Scientist: The target is the HMA domain-containing protein from Campylobacteraceae, possibly just one domain of it: MKTFEANNIHCQNCANTIKNALEDDFGKIEVDLSKEPRQVRVDLKDSEVEKFKSEMADLGFDIIKEL

The starting design is a 94-residue minibinder: SRLVERAKREFERAVDEARSFEDIRRALAEFLREARGRGVDPERLMAVFREAGRASESLQFQKIVARRIVKYVMEGLSTEEIERRARKIISSAQ

Computed backbone of the complex, before any changes:
Amino acid sequence: MKTFEANNIHCQNCANTIKNALEDDFGKIEVDLSKEPRQVRVDLKDSEVEKFKSEMADLGFDIIKEL
Amino acid sequence: SRLVERAKREFERAVDEARSFEDIRRALAEFLREARGRGVDPERLMAVFREAGRASESLQFQKIVARRIVKYVMEGLSTEEIERRARKIISSAQ
Repeated sequence: MKTFEANNIHCQNCANTIKNALEDDFGKIEVDLSKEPRQVRVDLKDSEVEKFKSEMADLGFDIIKEL
Repeated sequence: SRLVERAKREFERAVDEARSFEDIRRALAEFLREARGRGVDPERLMAVFREAGRASESLQFQKIVARRIVKYVMEGLSTEEIERRARKIISSAQ
């Protein structure tokens, strides 16, 4: 399980967009709207991290860092 | 392959500059015309994109859906799988 901070996740609709766009490729995604910056948790292999970051950026939710 | 890659670049530029649903629709339609050799059904994919326009007035959301459709076409997914994935995203607006 990896945790990331990400930009521009303002509400549940943003969280739902991330989940609905990416879960088919990456598995279950959790978005924690109680944190600032918002956090995204997903069970990724190390080899998948750069693709995940790229796809988040394509959606407009740039990853800040892995925690 | 070269023609489709150029069409993808032109699509990305047009969507970045798009200011309305119609701008995005036109960009997607041009891309799909050039991507016919990929085995996808352009009219079905355009119909799905119109579902996004009905689901949300957000230009950002409409751009996301259009970009995902193009990405899936470039990845070689079938029309049916692209429809399923795009509709799942569109449900986020509900």

What does the site look like?

Colleague: The target offers a mostly helical surface, with polar Asn16, Thr17 and Asn20, hydrophobic Ala21 and Leu59, and acidic Asp24, Asp25, Glu55 and Asp58. Binder helix 4 lies against target Glu55 and Leu59, while helix 5 runs along the target stretch from Asn16 to Asp25. All structures and binding effects here are computed, not measured.

Scientist: What happens with p.Lys88Leu, p.Ile89Leu and p.Ser92Tyr in the binder?

Colleague: That mutant ranks far worse than the start, which remains our baseline. On helix 5, Lys88 pairs with target Asp24, Ile89 rests on target Ala21, and Ser92 hydrogen-bonds to target Asn16, Thr17 and Asn20. The mutant has no reliable placement, so lost charge and crowding by tyrosine are only possible causes.

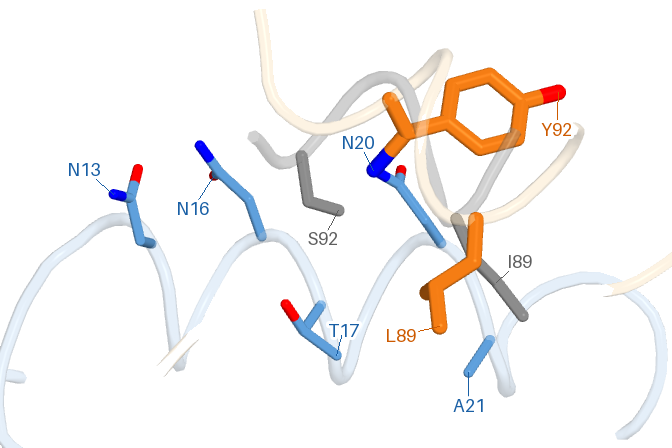
The p.Ser92Tyr and p.Ile89Leu sites near target Asn16, Thr17, Asn20 and Ala21, with old side chains gray, new ones orange and target residues blue. These views use one predicted model apiece and draw its polar contacts as dashes; the text counts only contacts that most of the models share.

Scientist: And p.Ala18Gly, p.Gln60Met and p.Lys71Arg?

Colleague: Predicted binding is improved, and all three enter the baseline. Lys71 on helix 4 forms a salt bridge with target Glu55; arginine keeps it, lies against that residue and also reaches target Asp58. Its broad guanidinium group plausibly suits these neighbouring acids, though its effect isn't isolated. Loop position 18 has no stable target contact, and Met60 gives up glutamine's faint touch on target Leu59.

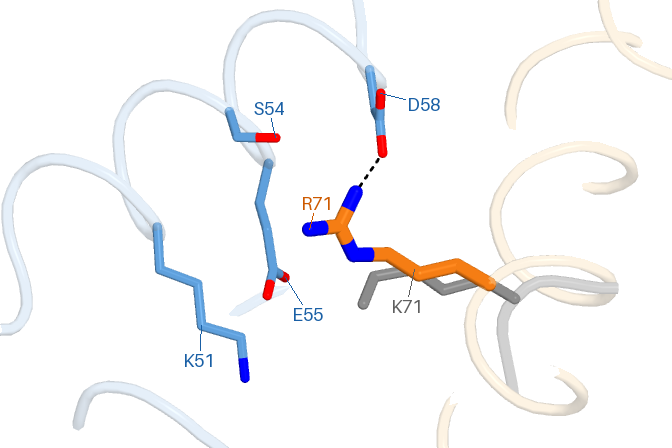
The p.Lys71Arg substitution beside target Glu55 and Asp58.

Scientist: How about p.Arg71Gly, p.Lys88Gln and p.Ile89Phe?

Colleague: They are expected to hurt badly. The charges facing target Glu55, Asp58 and Asp24 go, and a large ring replaces the isoleucine against target Ala21. Glycine may also loosen helix 4, but the complex is too uncertain to show new contacts.

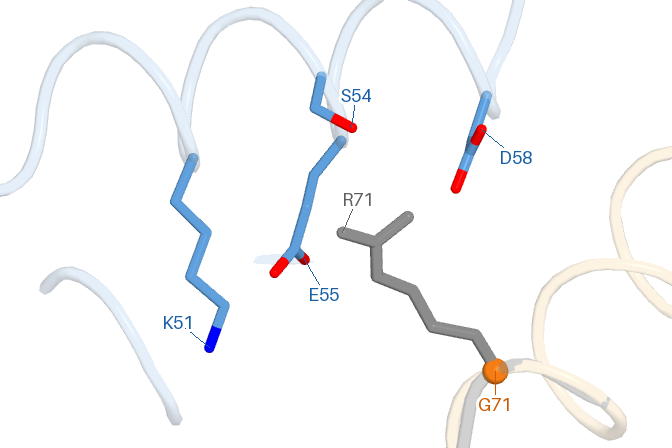
The p.Arg71Gly substitution overlaid on the baseline pose, near target Glu55 and Asp58.

Scientist: What of p.Phe61Ile, p.Arg71Glu and p.Arg85Val?

Colleague: Predicted binding is greatly reduced, with no dependable docking. Glu71 would put negative charge beside target Glu55 and Asp58, and valine cannot keep Arg85's bridge to target Asp25. Binder Phe61 only grazes target Thr17, so the charge changes seem likelier causes.

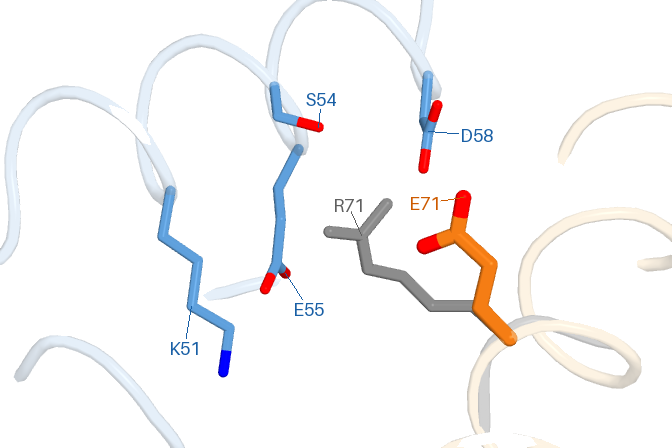
The p.Arg71Glu substitution on the baseline pose, with target Glu55 and Asp58.

Scientist: Suppose we take p.Arg68Tyr, p.Lys88Tyr and p.Ile89Leu.

Colleague: The set is predicted to be very harmful. Arg68 pairs with target Glu55 while leaning on target Leu59, and Lys88 engages target Asn20 and Asp24. Tyrosines could supply packing but no positive charge, and Leu89 reshapes the side chain facing target Ala21. Where they would settle is unresolved.

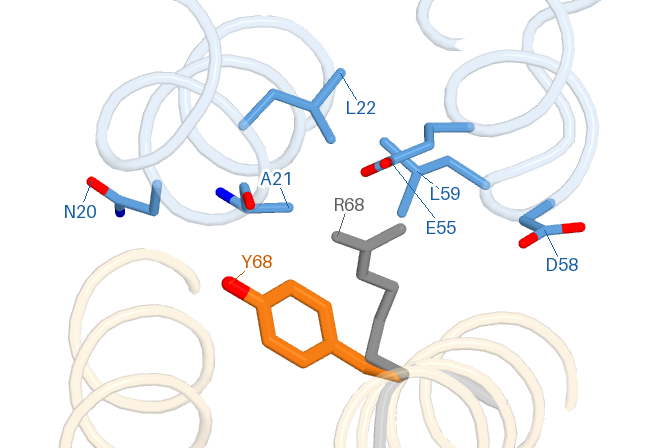
The p.Arg68Tyr substitution on the baseline pose, near target Glu55 and Leu59.

Scientist: What do p.Arg71Ala, p.Glu75Lys and p.Arg84Ala do?

Colleague: Together they rank much worse. The alanines drop Arg71's bridges to target Glu55 and Asp58 and Arg84's to target Asp24. Lys75 turns a like-charge encounter with target Glu55 into a salt bridge, but sits near target Lys51. That gain apparently cannot cover the losses.

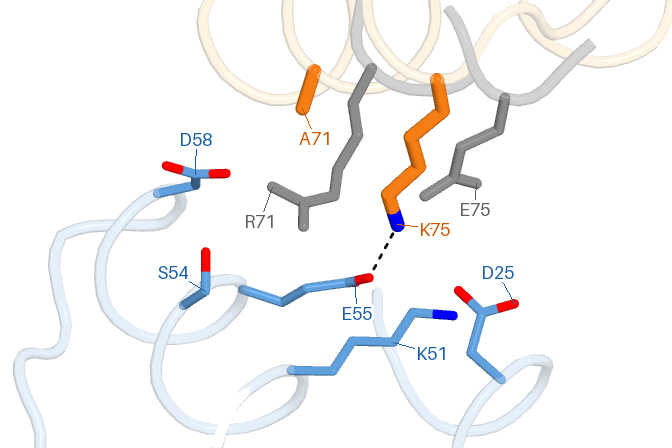
The p.Glu75Lys and p.Arg71Ala sites with target Lys51, Glu55 and Asp58.

Scientist: And p.Ile89Arg, p.Ser91Tyr and p.Ser92Leu?

Colleague: Predicted binding falls sharply. In the baseline, Ile89 meets target Ala21, Ser91 brushes target Asn20, and Ser92 hydrogen-bonds to the target backbone at Asn16 and Thr17. No trustworthy arrangement emerges for the mutant, perhaps because this close approach leaves little room for larger side chains.

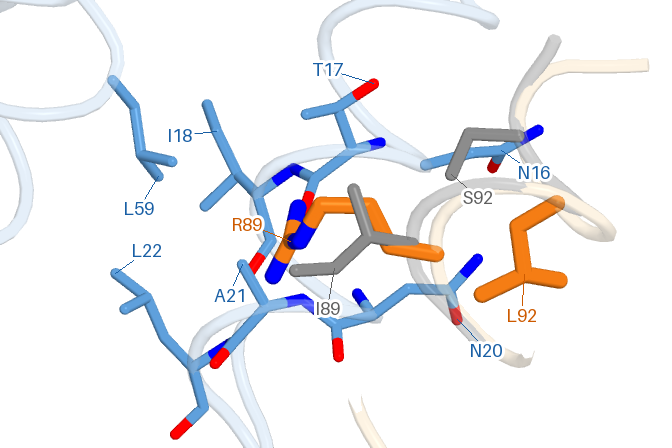
The p.Ile89Arg and p.Ser92Leu substitutions on the baseline pose, by target Asn16, Thr17 and Ala21.

Scientist: How do p.Asp23Glu, p.Glu57Arg and p.Arg71Val fare?

Colleague: They are expected to hurt considerably. Binder positions 23 and 57 make no lasting target contact before or after. Short, neutral Val71 loses arginine's hold on target Glu55 and Asp58, which is the likeliest explanation.

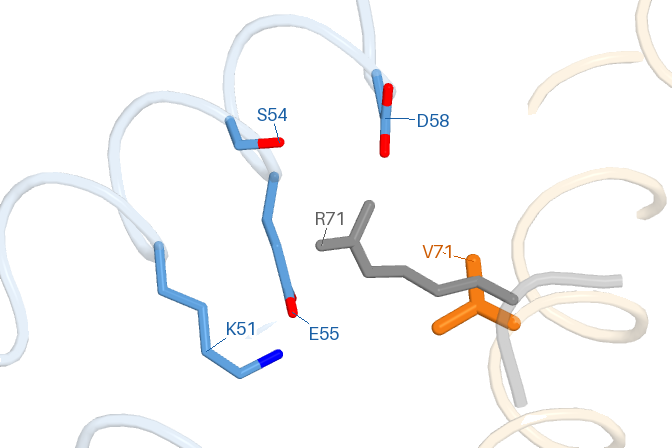
The p.Arg71Val substitution opposite target Glu55 and Asp58.

Scientist: What about p.Glu75Pro, p.Arg85Lys and p.Ile89Leu?

Colleague: This mutant ranks far worse and cannot be placed reliably. Proline removes an acid near target Glu55 but may distort helix 4. The other substitutions look conservative, yet could alter the reach toward target Asp25 and the fit against target Ala21.

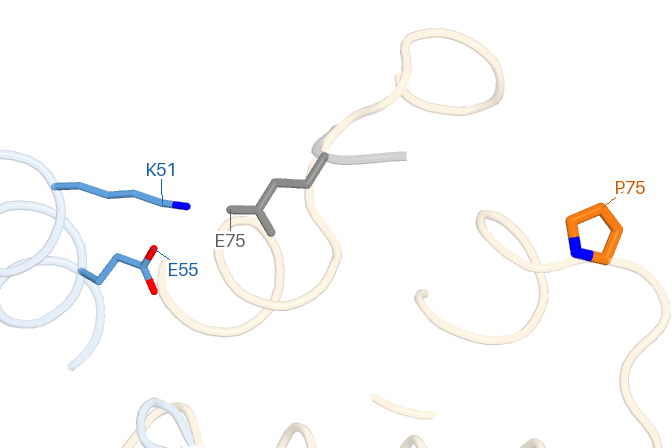
The p.Glu75Pro substitution on the baseline pose, near target Lys51 and Glu55.

Scientist: Consider p.Arg67Val, p.Arg68Gly and p.Lys88Gln.

Colleague: These are predicted to be strongly harmful. Arg67 only skims target Asp58, but Arg68 engages target Glu55 and Leu59, and Lys88 pairs with target Asp24. The new geometry is uncertain; stripping positive charge from a face that meets acids probably contributes.

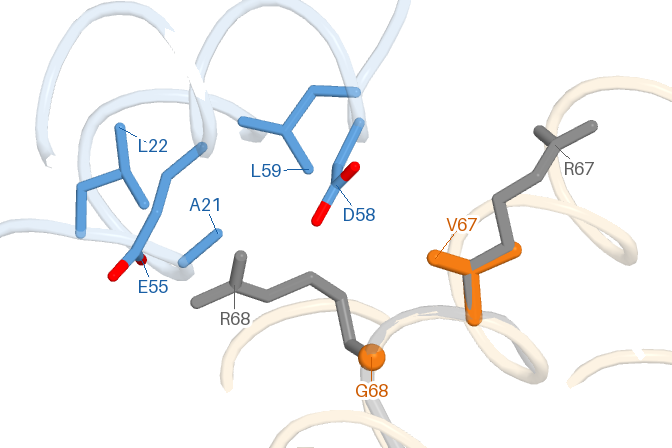
The p.Arg68Gly and p.Arg67Val substitutions on the baseline pose, with target Glu55, Asp58 and Leu59.

Scientist: And p.Val40Ile, p.Gln62His and p.Glu75Arg?

Colleague: They are expected to help, and all join the baseline. Glu75 sits near the like-charged target Glu55, whereas Arg75 bridges to target Asp25, and Arg68 now reaches target Asp58 too. Trading repulsion for attraction is a plausible reason. Positions 40 and 62 have no stable target contact either way, though they could act indirectly.

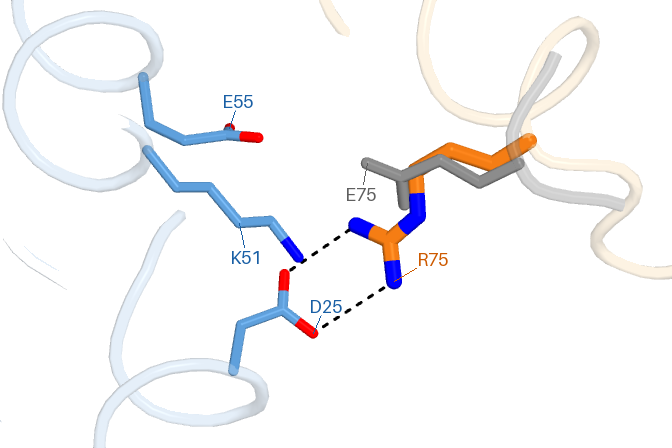
The p.Glu75Arg substitution among target Asp25, Lys51 and Glu55.

Scientist: What comes of p.Arg68Ser, p.Arg71Lys and p.Arg75His?

Colleague: Predicted binding is much reduced. Ser68 loses target Glu55, Asp58 and Leu59, and His75 loses target Asp25. Lys71 pairs with target Asp25 and Glu55 but no longer Asp58. Serine and histidine seem to lack the necessary reach and charge.

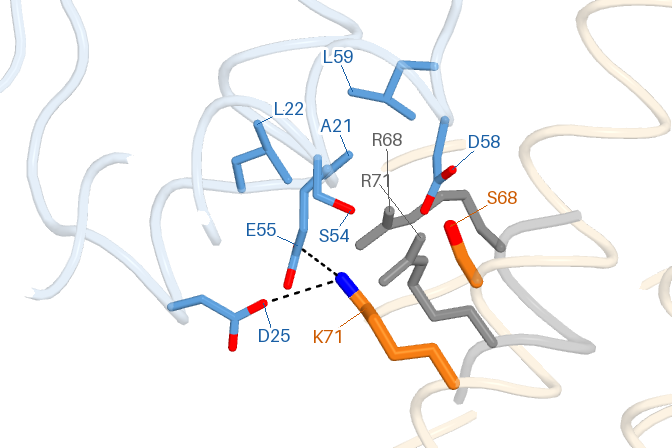
The p.Arg71Lys and p.Arg68Ser sites with target Asp25, Glu55, Asp58 and Leu59.

Scientist: How about p.Met60His, p.Arg67Met and p.Arg84Glu?

Colleague: That combination ranks far worse. Met60, which in this baseline rests on target Phe61, gives way to a histidine hydrogen-bonding to the target's Leu59 backbone. Position 67 still just grazes target Asp58. Glu84 forfeits the bridge to target Asp24, Arg68 loses its bridge to target Asp58, and Arg75 nears target Lys51, so the damage may be distributed.

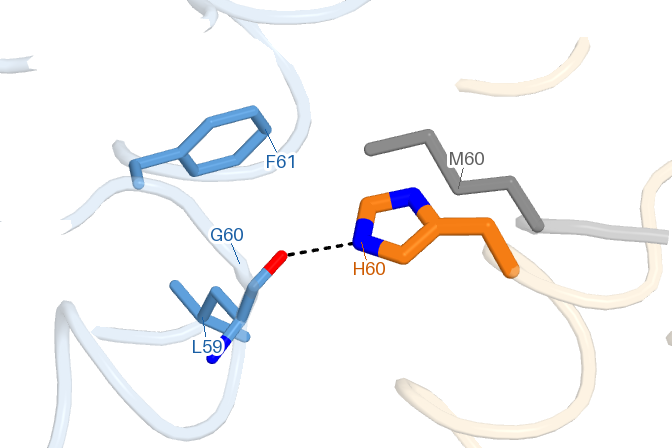
The p.Met60His substitution beside target Leu59, Gly60 and Phe61.

Scientist: What do p.Glu12Gln, p.Ala27Leu and p.Glu57Arg do?

Colleague: Predicted binding is essentially unchanged, and the baseline stays. These positions lie in helix 1, helix 2 and a loop, where neither old nor new residues steadily touch the target.

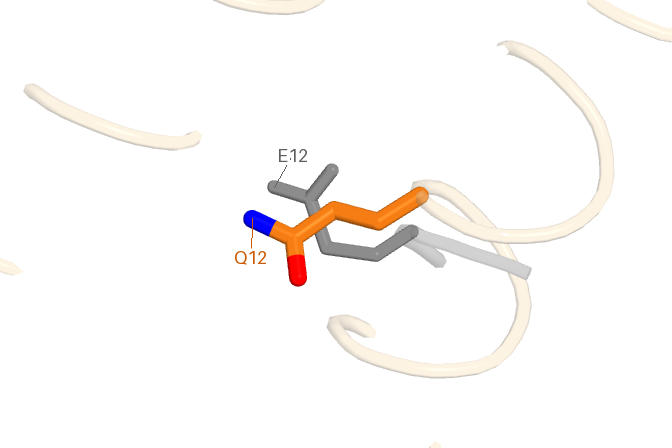
The p.Glu12Gln site, with no target residue close enough to draw.

Scientist: And p.Arg54Ala, p.Phe61Leu and p.Ser91Ala?

Colleague: The mutant ranks worse. Binder position 54 has no stable target contact, while Phe61 and Ser91 lose only light touches on target Thr17 and Asn20. However, Lys88 stops packing against target Asn20 and Ser92 loses its bonds to the target backbone, suggesting that peripheral residues help seat helix 5.

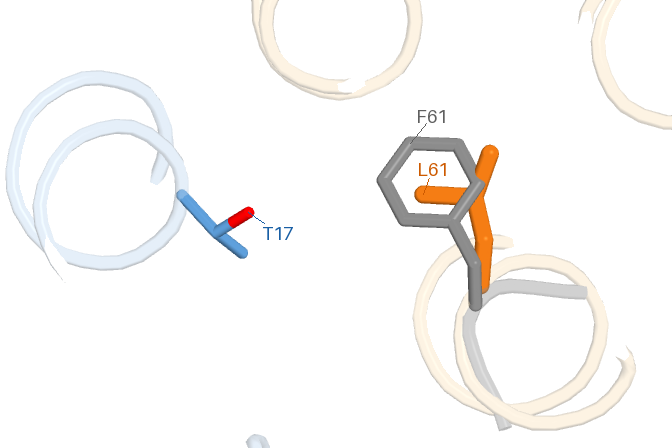
The binder's p.Phe61Leu substitution near target Thr17.

Scientist: What of p.Arg67Leu, p.Arg68His and p.Ile89Asn?

Colleague: They are predicted to be very harmful, leaving no credible docking. Leu67 replaces a marginal contact with target Asp58. Histidine probably cannot match Arg68's bridges to target Glu55 and Asp58, and polar asparagine seems a poor partner for target Ala21.

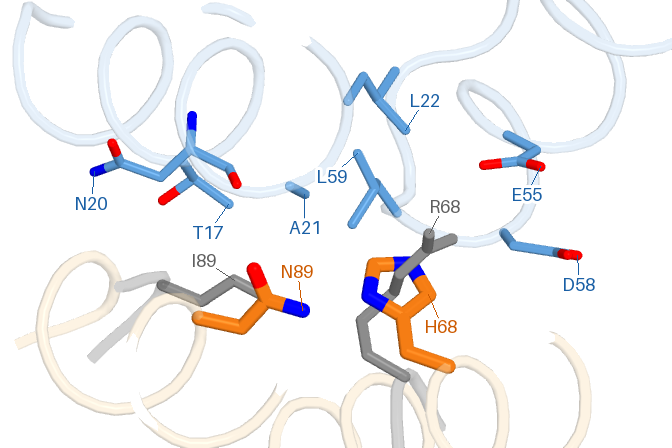
The p.Arg68His and p.Ile89Asn substitutions on the baseline pose, by target Ala21, Glu55, Asp58 and Leu59.

Scientist: Suppose we take p.Arg68Ala, p.Arg71His and p.Arg84Asp.

Colleague: Expect a large drop in predicted binding. The arginines holding target Glu55 and Asp58 disappear, and an acid replaces the arginine paired with target Asp24. Lost charge complementarity is a reasonable inference, although the mutant's position is unclear.

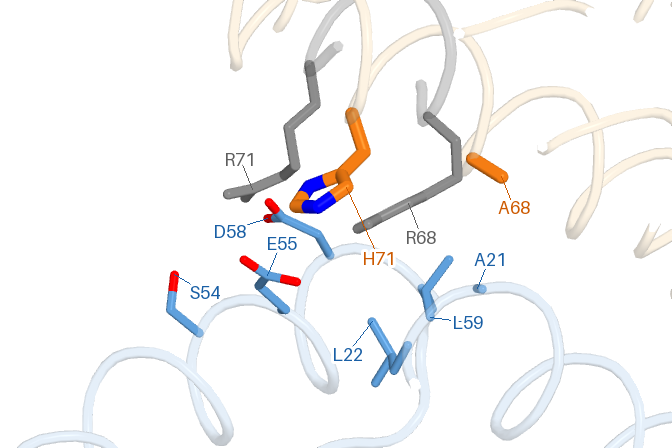
The p.Arg71His and p.Arg68Ala substitutions on the baseline pose, facing target Glu55, Asp58 and Leu59.

Scientist: How do p.Glu12Gln, p.Arg36Gly and p.Glu57Arg fare?

Colleague: They rank better and are carried into the baseline. None has a steady target contact before or after, so contacts don't explain the gain. The earlier mutant with p.Ala27Leu instead of p.Arg36Gly shows little change, which suggests helix 2 matters, but either Gly36 could help or Leu27 could mask a benefit.

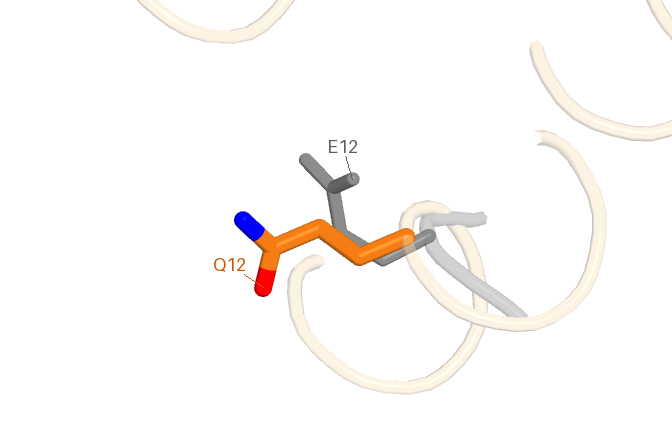
The p.Glu12Gln substitution, with no target residue near enough to show.

Scientist: And p.Gln12Asn, p.Arg71Lys and p.Arg75Glu?

Colleague: These are expected to hurt greatly. Position 12 remains off the interface. Lys71 keeps target Glu55 but loses Asp58, as does Arg68, and Glu75 exchanges the bridge to target Asp25 for a place near target Glu55. This supports the case for arginines at 71 and 75 without separating their effects.

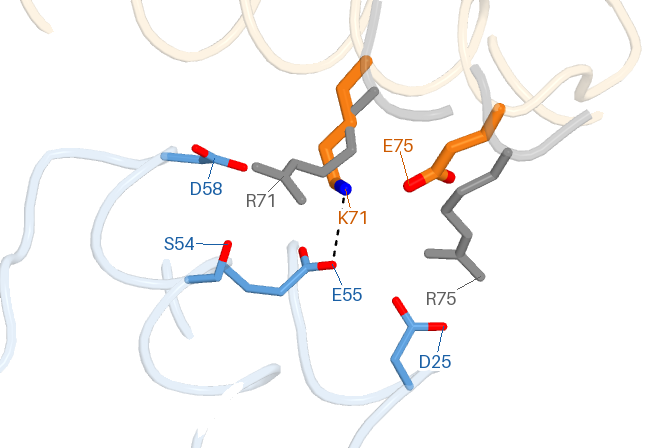
The p.Arg71Lys and p.Arg75Glu sites with target Asp25, Glu55 and Asp58.

Scientist: Which design comes out best overall?

Colleague: The one carrying p.Glu12Gln, p.Ala18Gly, p.Arg36Gly, p.Val40Ile, p.Glu57Arg, p.Gln60Met, p.Gln62His, p.Lys71Arg and p.Glu75Arg. It ranks far better than the start, with a confidently predicted interface: SRLVERAKREFQRAVDEGRSFEDIRRALAEFLREAGGRGIDPERLMAVFREAGRASRSLMFHKIVARRIVRYVMRGLSTEEIERRARKIISSAQ

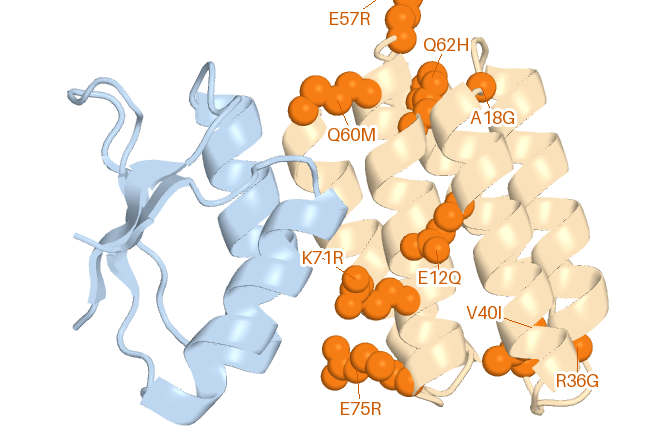
The whole final complex, with the target pale blue, the binder pale orange and side chains that differ from the start as orange spheres.

Scientist: So what does this target want from a binder?

Colleague: The predictions favor long, positive side chains around a modest hydrophobic patch. On helix 4, that means Arg68 and Arg71 for target Glu55 and Asp58, and Arg75 for target Asp25. On helix 5, Arg84 and Lys88 meet target Asp24, and Arg85 meets target Asp25. Nonpolar packing comes from Met60 on target Phe61, Ile64 on target Thr17 and Leu59, and Ile89 on target Ala21. Small, polar Ser92 fits against target Asn16, Thr17 and Asn20.

They disfavor neutral or acidic replacements for those basic residues, bulk at 92, replacing Ile89, and glycine or proline within helix 4. Because the substitutions come in groups, each preference is an inference, with the most consistent support for keeping arginines opposite target Glu55 and Asp58.